The target is a cyclic nucleotide-binding domain-containing protein from Hyphomicrobiales, possibly a single domain of it. Its sequence: MTIEKCINEYDASEMIFEEGSTGRELFVVLDGKVDIVKNSGADRTVIVTLGKGEFFGEMAVIDGSARSASAVAAIAGTRVMRINHARFVYLVSQQPAFALMIMDALSKRLRASNAVNFRTAAP

The site spans helices, strands and loops, and the binder facing it is an antibody Fv. Its starting sequence: VH: EVQLVQSGAEVKKPGASVKVSCKASGYSISRSTIHWVRQAPGQGLEWIGYILAVTNAITYRRKFQGRVTMTADTSTSTVYMELSSLRSEDTAVYYCARAIYNSSTGEMFVYWGQGTLVTVSS VL: DVQVTQSPSSLSASVGDRVTITCRSSQSVDDDDDDDDISWYLHKPGKAPQLLIYEESKRASGVPDRFSGSGSGTDFTLTISSLQPEDFATYYCQQENLKSSTFGQGTKVEIK

Co-folded model of the target and the binder:
Amino acid sequence: MTIEKCINEYDASEMIFEEGSTGRELFVVLDGKVDIVKNSGADRTVIVTLGKGEFFGEMAVIDGSARSASAVAAIAGTRVMRINHARFVYLVSQQPAFALMIMDALSKRLRASNAVNFRTAAP
Amino acid sequence: EVQLVQSGAEVKKPGASVKVSCKASGYSISRSTIHWVRQAPGQGLEWIGYILAVTNAITYRRKFQGRVTMTADTSTSTVYMELSSLRSEDTAVYYCARAIYNSSTGEMFVYWGQGTLVTVSS
Amino acid sequence: DVQVTQSPSSLSASVGDRVTITCRSSQSVDDDDDDDDISWYLHKPGKAPQLLIYEESKRASGVPDRFSGSGSGTDFTLTISSLQPEDFATYYCQQENLKSSTFGQGTKVEIK
Repeated sequence: MTIEKCINEYDASEMIFEEGSTGRELFVVLDGKVDIVKNSGADRTVIVTLGKGEFFGEMAVIDGSARSASAVAAIAGTRVMRINHARFVYLVSQQPAFALMIMDALSKRLRASNAVNFRTAAP
Repeated sequence: EVQLVQSGAEVKKPGASVKVSCKASGYSISRSTIHWVRQAPGQGLEWIGYILAVTNAITYRRKFQGRVTMTADTSTSTVYMELSSLRSEDTAVYYCARAIYNSSTGEMFVYWGQGTLVTVSS
Repeated sequence: DVQVTQSPSSLSASVGDRVTITCRSSQSVDDDDDDDDISWYLHKPGKAPQLLIYEESKRASGVPDRFSGSGSGTDFTLTISSLQPEDFATYYCQQENLKSSTFGQGTKVEIK
């Protein structure tokens, strides 16, 4: 039963993937919390904390780019499911609701990013 | 302590639908996959599909695509399998099964419901 | 969908016999980006199926040492080294990946 092997459990502070790495997988939070972390030199900034039912890593799976941030389990017992590129393409092709969930998440993140950029761009 | 309890036997006429429930106790269904498997009288096991309850991500065997719908209610730890446009050859015992892989030990566990007999007859 | 064929469809054997059941898949377990798995189940009438072997050769918890699995590519084998009276059952192989799961048609093991 191979789908079950795509589910991993993490301890608190355990790295799921690192900024700049080349993975082509999307992840879904099944339980617990995941911090999306951006590094600026020695500083680490938690951009967002994701909970049950939320997904991350979609940009690399969609466009093939390196990971734009690190993903770290925020609490012990965090479970995520990996969705590789082939499975992602299959889900998008067969389940429009899955594609719409990805689009909704991206739209929300874009709105959040625009709000921050307007604040930080102010003189 | 992991138990899957299915709804009771059903008798249906051709063309009707049936919805079988599978309730997990002792664990949240959001942490695992639930598979559905049936066995018609005198026949072998036949996989129908699976659902991951958190996202409603599903995969159906192609034969059932268009007639089967799997859903989950995580608040009650219950999954459902609905089969529509029933035919006599859909008469079978329907099982739900919970599969768990422990990545630390490499162990696989599969827990089965008790089965639900669905009879389709005129 | 993956096609899975078991051989034989049935067999008769005595207690103490070595029993071999084969499973052939239309799709190689070793071949592509998907992690195909082969499992073996025991099924008795009126009972739920019982997992015996997963990942081609690993015994599930509580399964006696007389059960073993082997094989690669498209050809897989379940062996019962010394058949016991409780081993009367129908045996199924299952090939599973992320897209589908397919059971073989089953092999009924009867005692002489």

On the target, the site includes Ile3, Glu4 and Lys5 in an N-terminal helix, Leu30, Arg79 and Met81 in strands, and Arg87 in a later helix. Binder residues are always marked heavy or light, and all others belong to the target. Numbering runs sequentially along each chain and follows no antibody scheme. All structures and binding outcomes here are computed predictions, not measurements. Each variant is compared with the baseline, the best design so far.

Q: Heavy Arg31, in CDR-H1, forms salt bridges with Glu9 and Asp31 but lies against the positive Arg79. Does the heavy R31S variant hold on to the target more tightly?

A: Yes, by prediction, and it becomes the baseline. Serine gives up both salt bridges, touches Leu30 and hydrogen-bonds with Arg79, including through the backbone. Replacing a like-charge encounter with hydrogen bonds probably outweighs the loss.

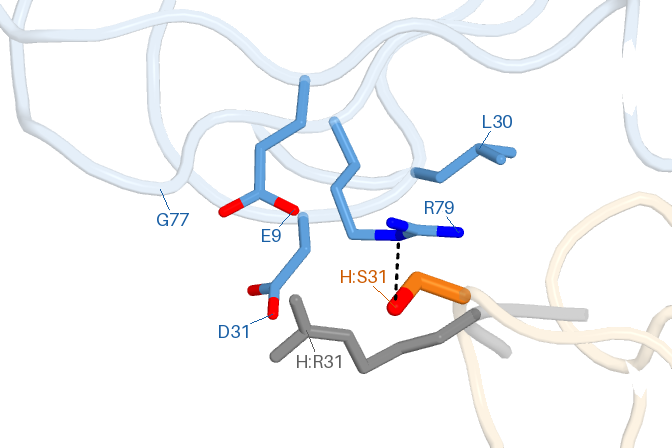
Heavy R31S near Glu9, Leu30, Asp31 and Arg79, with the old side chain gray, the new one orange and target residues blue. These views use one predicted model apiece and draw its polar contacts as dashes; only those that persist from model to model count as bonds in the text.

Q: Heavy Ser31 now rests against Leu30 and hydrogen-bonds with Arg79. Does heavy S31Y sacrifice binding strength?

A: Yes, predicted strength is sacrificed, so serine stays. Tyrosine still touches both residues, but the hydrogen bonds to Arg79 disappear. The ring may be too bulky to allow the close approach they require.

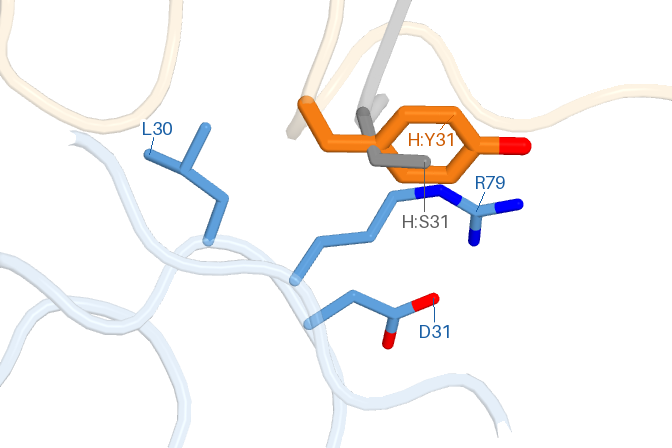
Heavy S31Y beside Leu30, Asp31 and Arg79.

Q: Light Asp35, in CDR-L1, shares a backbone-to-backbone hydrogen bond with Met1. Would light D35V be considered an affinity-maturing change?

A: No, computed affinity stays flat, and the baseline stands. Valine keeps the same bond. A contact made by the main chain plausibly cares little which side chain is attached.

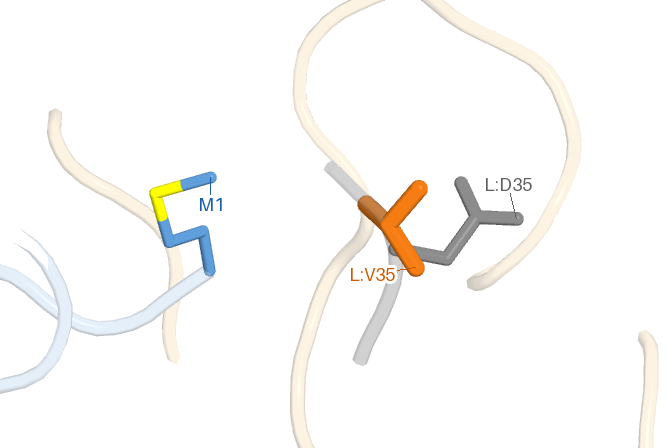
Light D35V next to Met1.

Q: Return to heavy Ser31, with its Leu30 contact and its bonds to Arg79. Does the heavy S31H variant lose affinity for the target?

A: Yes, modelled affinity is lost, and serine is kept. Histidine touches Leu30 and hydrogen-bonds to Asp31 but lets go of Arg79, while heavy Thr33 loses its bond to Glu4. Arginine, tyrosine and histidine all trail serine, suggesting that this position suits a small residue able to bond with Arg79.

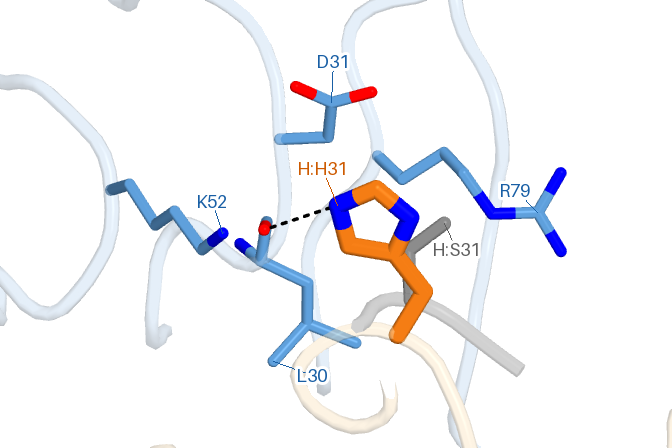
Heavy S31H among Leu30, Asp31, Lys52 and Arg79.

Q: Heavy Tyr101, in CDR-H3, lies against Glu4 and Lys5. Does the heavy Y101D variant grip the target more tightly?

A: Seemingly not; its predicted grip loosens sharply, and the swap is dropped. Aspartate touches the same residues, but it offers much less surface than an aromatic ring and brings a negative charge near Glu4. Either could account for the damage.

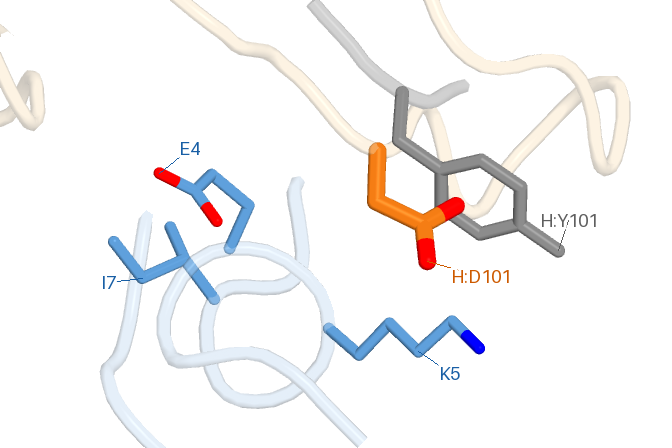
Heavy Y101D with Glu4, Lys5 and Ile7.

Q: Heavy Ser104, also in CDR-H3, only grazes Glu9. Does heavy S104K sacrifice binding strength?

A: No, computed strength improves, and this is the new baseline. Lysine forms a salt bridge with Glu14, and elsewhere heavy Ser30 comes against Lys52. The long, positive side chain probably reaches an acidic patch that serine is too short to use.

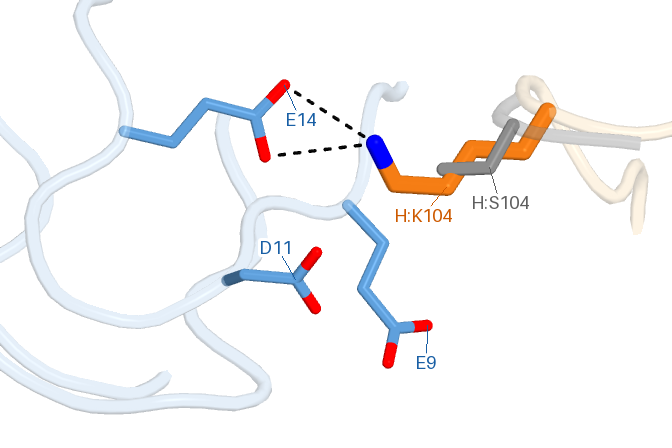
Heavy S104K facing Glu9, Asp11 and Glu14.

Q: Heavy Thr33, in CDR-H1, sits against Ile3 and Glu4 and hydrogen-bonds to the latter. Would heavy T33Q count as an affinity-maturing change?

A: No, it severely erodes predicted affinity, so threonine stays. Glutamine touches only Ile3. Heavy His35 also loses its hydrogen bond to Glu4, and heavy Ser103 its bond to the Glu9 backbone. The longer side chain seems to upset a closely fitted arrangement around Glu4.

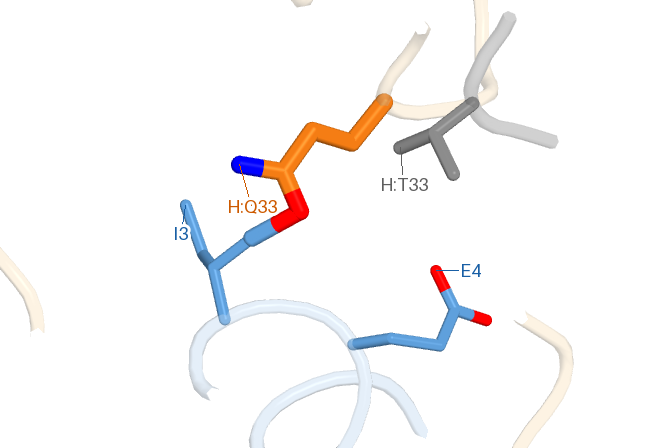
Heavy T33Q beside Ile3 and Glu4.

Q: Light Asp33, in CDR-L1, makes no lasting contact with the target. Does the light D33K variant lose affinity?

A: No, modelled affinity is preserved, and the baseline is unchanged. Lysine finds no stable partner either, which probably explains why even a charge reversal passes unnoticed.

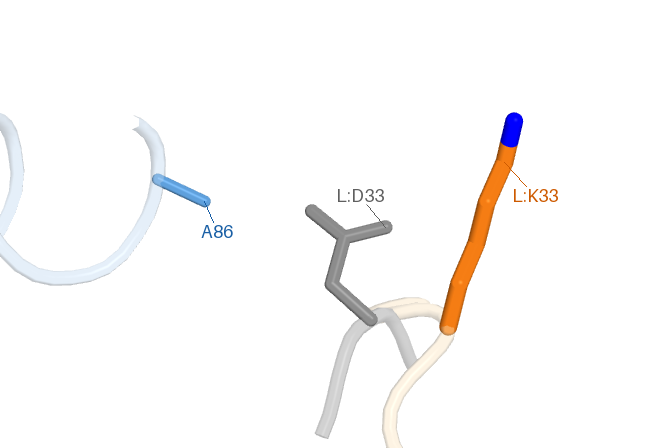
Light D33K shown with the target's Ala86.

Q: Heavy Ser30, in CDR-H1, leans on Lys52. Does the heavy S30A variant hold the target more tightly?

A: Seemingly not; its computed grip stays similar, and the swap is not kept. Alanine has no consistent contact with the target, so the touch on Lys52 appears to be worth little.

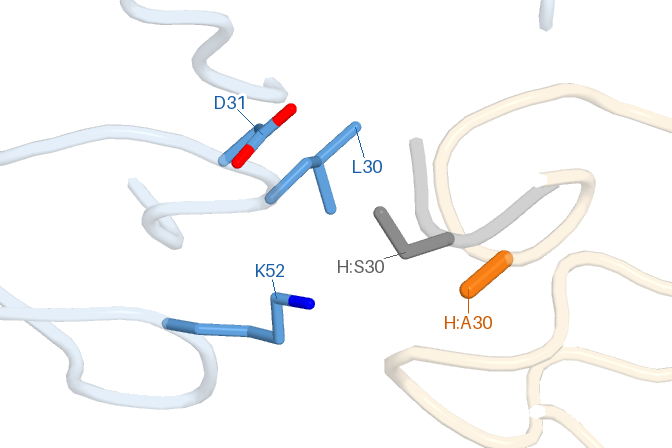
Heavy S30A near Leu30, Asp31 and Lys52.

Q: Heavy Ser103, in CDR-H3, touches Asn8 and hydrogen-bonds to the backbone of Glu9. Does heavy S103R sacrifice binding strength?

A: Yes, predicted strength falls, and serine remains. Arginine keeps both contacts and adds a salt bridge with Glu14, so the contacts alone do not explain the loss. One possibility is that it competes with the neighboring heavy Lys104, which is also positive and already pairs with Glu14.

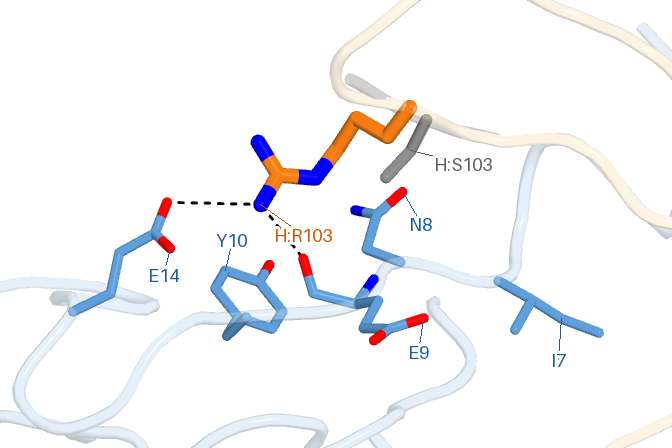
Heavy S103R alongside Asn8, Glu9 and Glu14.

Q: Take the same heavy Ser103, against Asn8 and the Glu9 backbone. Would heavy S103Q be an affinity-maturing change?

A: No, expected affinity stays flat, and the baseline holds. Glutamine preserves both contacts. Since a longer neutral residue is tolerated, arginine's trouble may lie in its charge or its still greater size.

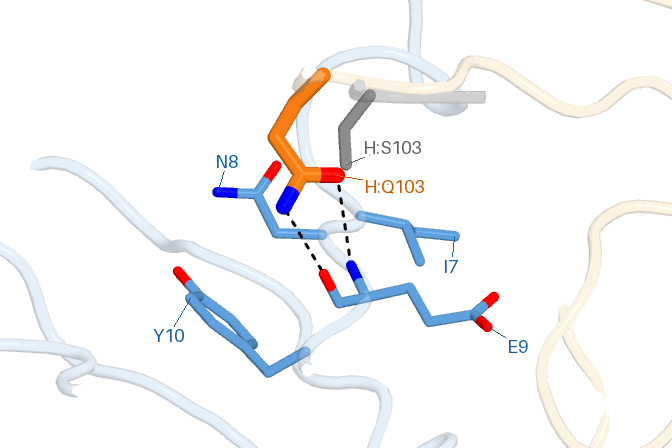
Heavy S103Q alongside Ile7, Asn8, Glu9 and Tyr10.

Q: Light Glu96, in CDR-L3, contacts Thr2 and sits near the similarly negative Glu4. Does the light E96S variant lose affinity for the target?

A: No, predicted affinity is preserved, though without a gain glutamate stays. Serine merely brushes Met1 and Thr2. Relief from repulsion may offset the lost contact, or neither may matter much.

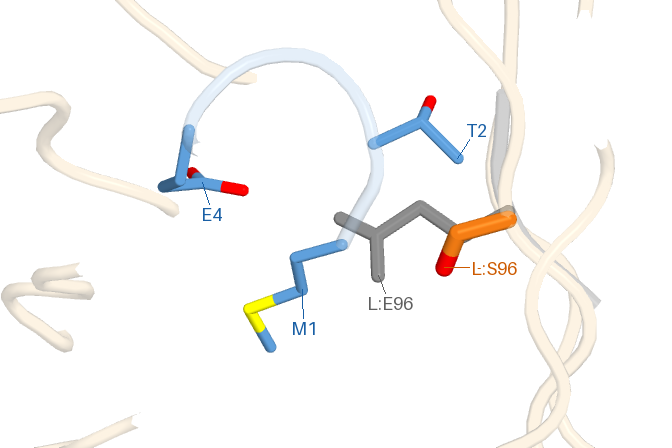
Light E96S near Met1, Thr2 and Glu4.

Q: Light Leu98, in CDR-L3, touches Met1, Thr2 and Ile3, and its backbone bonds to that of Met1. Does the light L98F variant hold on more tightly?

A: Seemingly yes; its modelled grip tightens, and it becomes the baseline. Phenylalanine keeps the backbone bond and nestles among Ile3, Cys6, Arg87, Tyr90 and Leu91. Heavy Leu52 gains contact with Ile3 and Ile7, and heavy Ala57 with Leu91, although heavy Thr33 loses its bond to Glu4. The larger ring likely fills a mostly hydrophobic hollow between the helices.

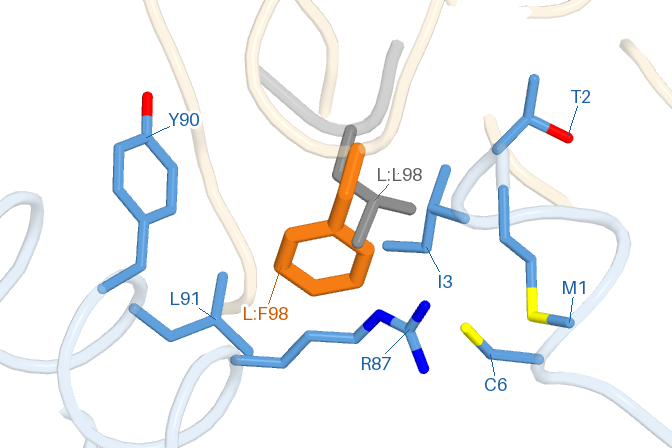
Light L98F among Met1, Ile3, Cys6, Arg87, Tyr90 and Leu91.

Q: Heavy Tyr50, in CDR-H2, presses against Ile3. Does heavy Y50M sacrifice binding strength?

A: Yes, computed strength is sacrificed, so tyrosine stays. Methionine still touches Ile3, but heavy Leu52 no longer does, and contacts gained elsewhere fail to compensate. A rigid ring may enclose Ile3 better than a flexible chain can.

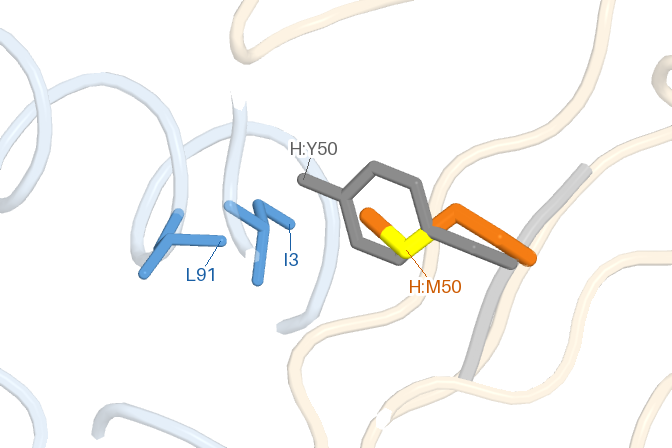
Heavy Y50M with Ile3 and Leu91.

Q: Heavy Ala99, in CDR-H3, abuts Glu4. Would heavy A99V be considered affinity-maturing?

A: No, predicted affinity stays level, and alanine is retained. Valine touches Glu4 too, and heavy Thr33 regains its hydrogen bond there. There seems to be room for a slightly larger residue, but no clear reward.

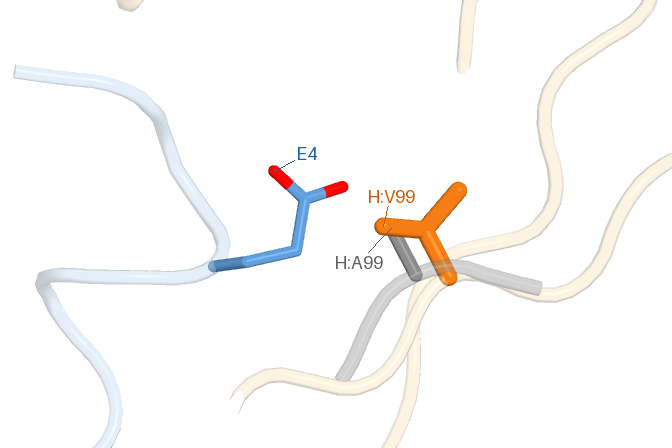
Heavy A99V next to Glu4.

Q: Heavy Ala57, in CDR-H2, rests on Leu91. Does the heavy A57E variant lose affinity for the target?

A: Yes, a great deal of modelled affinity is lost, and the swap is discarded. Glutamate still touches Leu91 and forms a salt bridge with Arg87, but heavy Leu52 parts from Ile3 and Ile7, and heavy Ser31 sits less snugly against Arg79. Fitting a larger, charged group beside a hydrophobic surface probably costs more than the bridge returns.

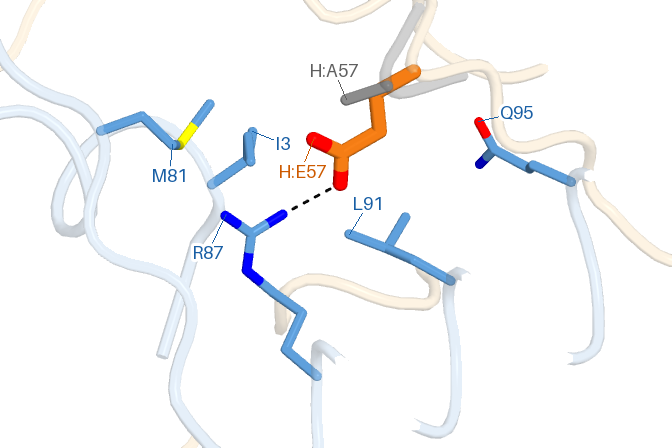
Heavy A57E among Ile3, Met81, Arg87, Leu91 and Gln95.

The best design overall carries heavy R31S/S104K and light L98F, and is predicted to bind far better than the start, with a confidently modelled interface. Its sequence: VH: EVQLVQSGAEVKKPGASVKVSCKASGYSISSSTIHWVRQAPGQGLEWIGYILAVTNAITYRRKFQGRVTMTADTSTSTVYMELSSLRSEDTAVYYCARAIYNSKTGEMFVYWGQGTLVTVSS VL: DVQVTQSPSSLSASVGDRVTITCRSSQSVDDDDDDDDISWYLHKPGKAPQLLIYEESKRASGVPDRFSGSGSGTDFTLTISSLQPEDFATYYCQQENFKSSTFGQGTKVEIK

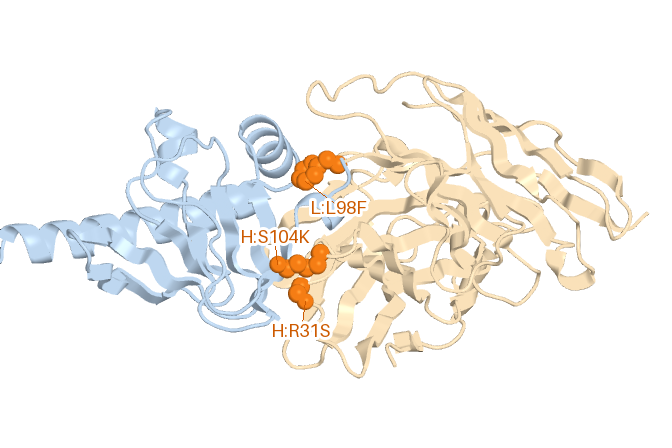
The final complex, with the target pale blue, the binder pale orange and the side chains that differ from the start as orange spheres.

So what does this target want from a binder? Around its N-terminal helix, the predictions favor aromatic rings: heavy Tyr101 against Glu4 and Lys5, heavy Tyr50 against Ile3, and light Phe98 reaching across to Tyr90 and Leu91. They favor compact residues at heavy Ser31, which bonds with Arg79, at heavy Thr33 beside Glu4, and at heavy Ala57 on Leu91. They also favor a long positive side chain at heavy Lys104, which pairs with both Asp11 and Glu14 in the final model.

The predictions argue against bulk at heavy positions 31 and 33, acids at heavy 57 and 101, methionine at heavy 50 and arginine at heavy 103. The swaps tried at heavy 30 and 99 and at light 33, 35 and 96 make little difference. Above all, they favor a close fit, since an added salt bridge does not by itself promise stronger predicted binding.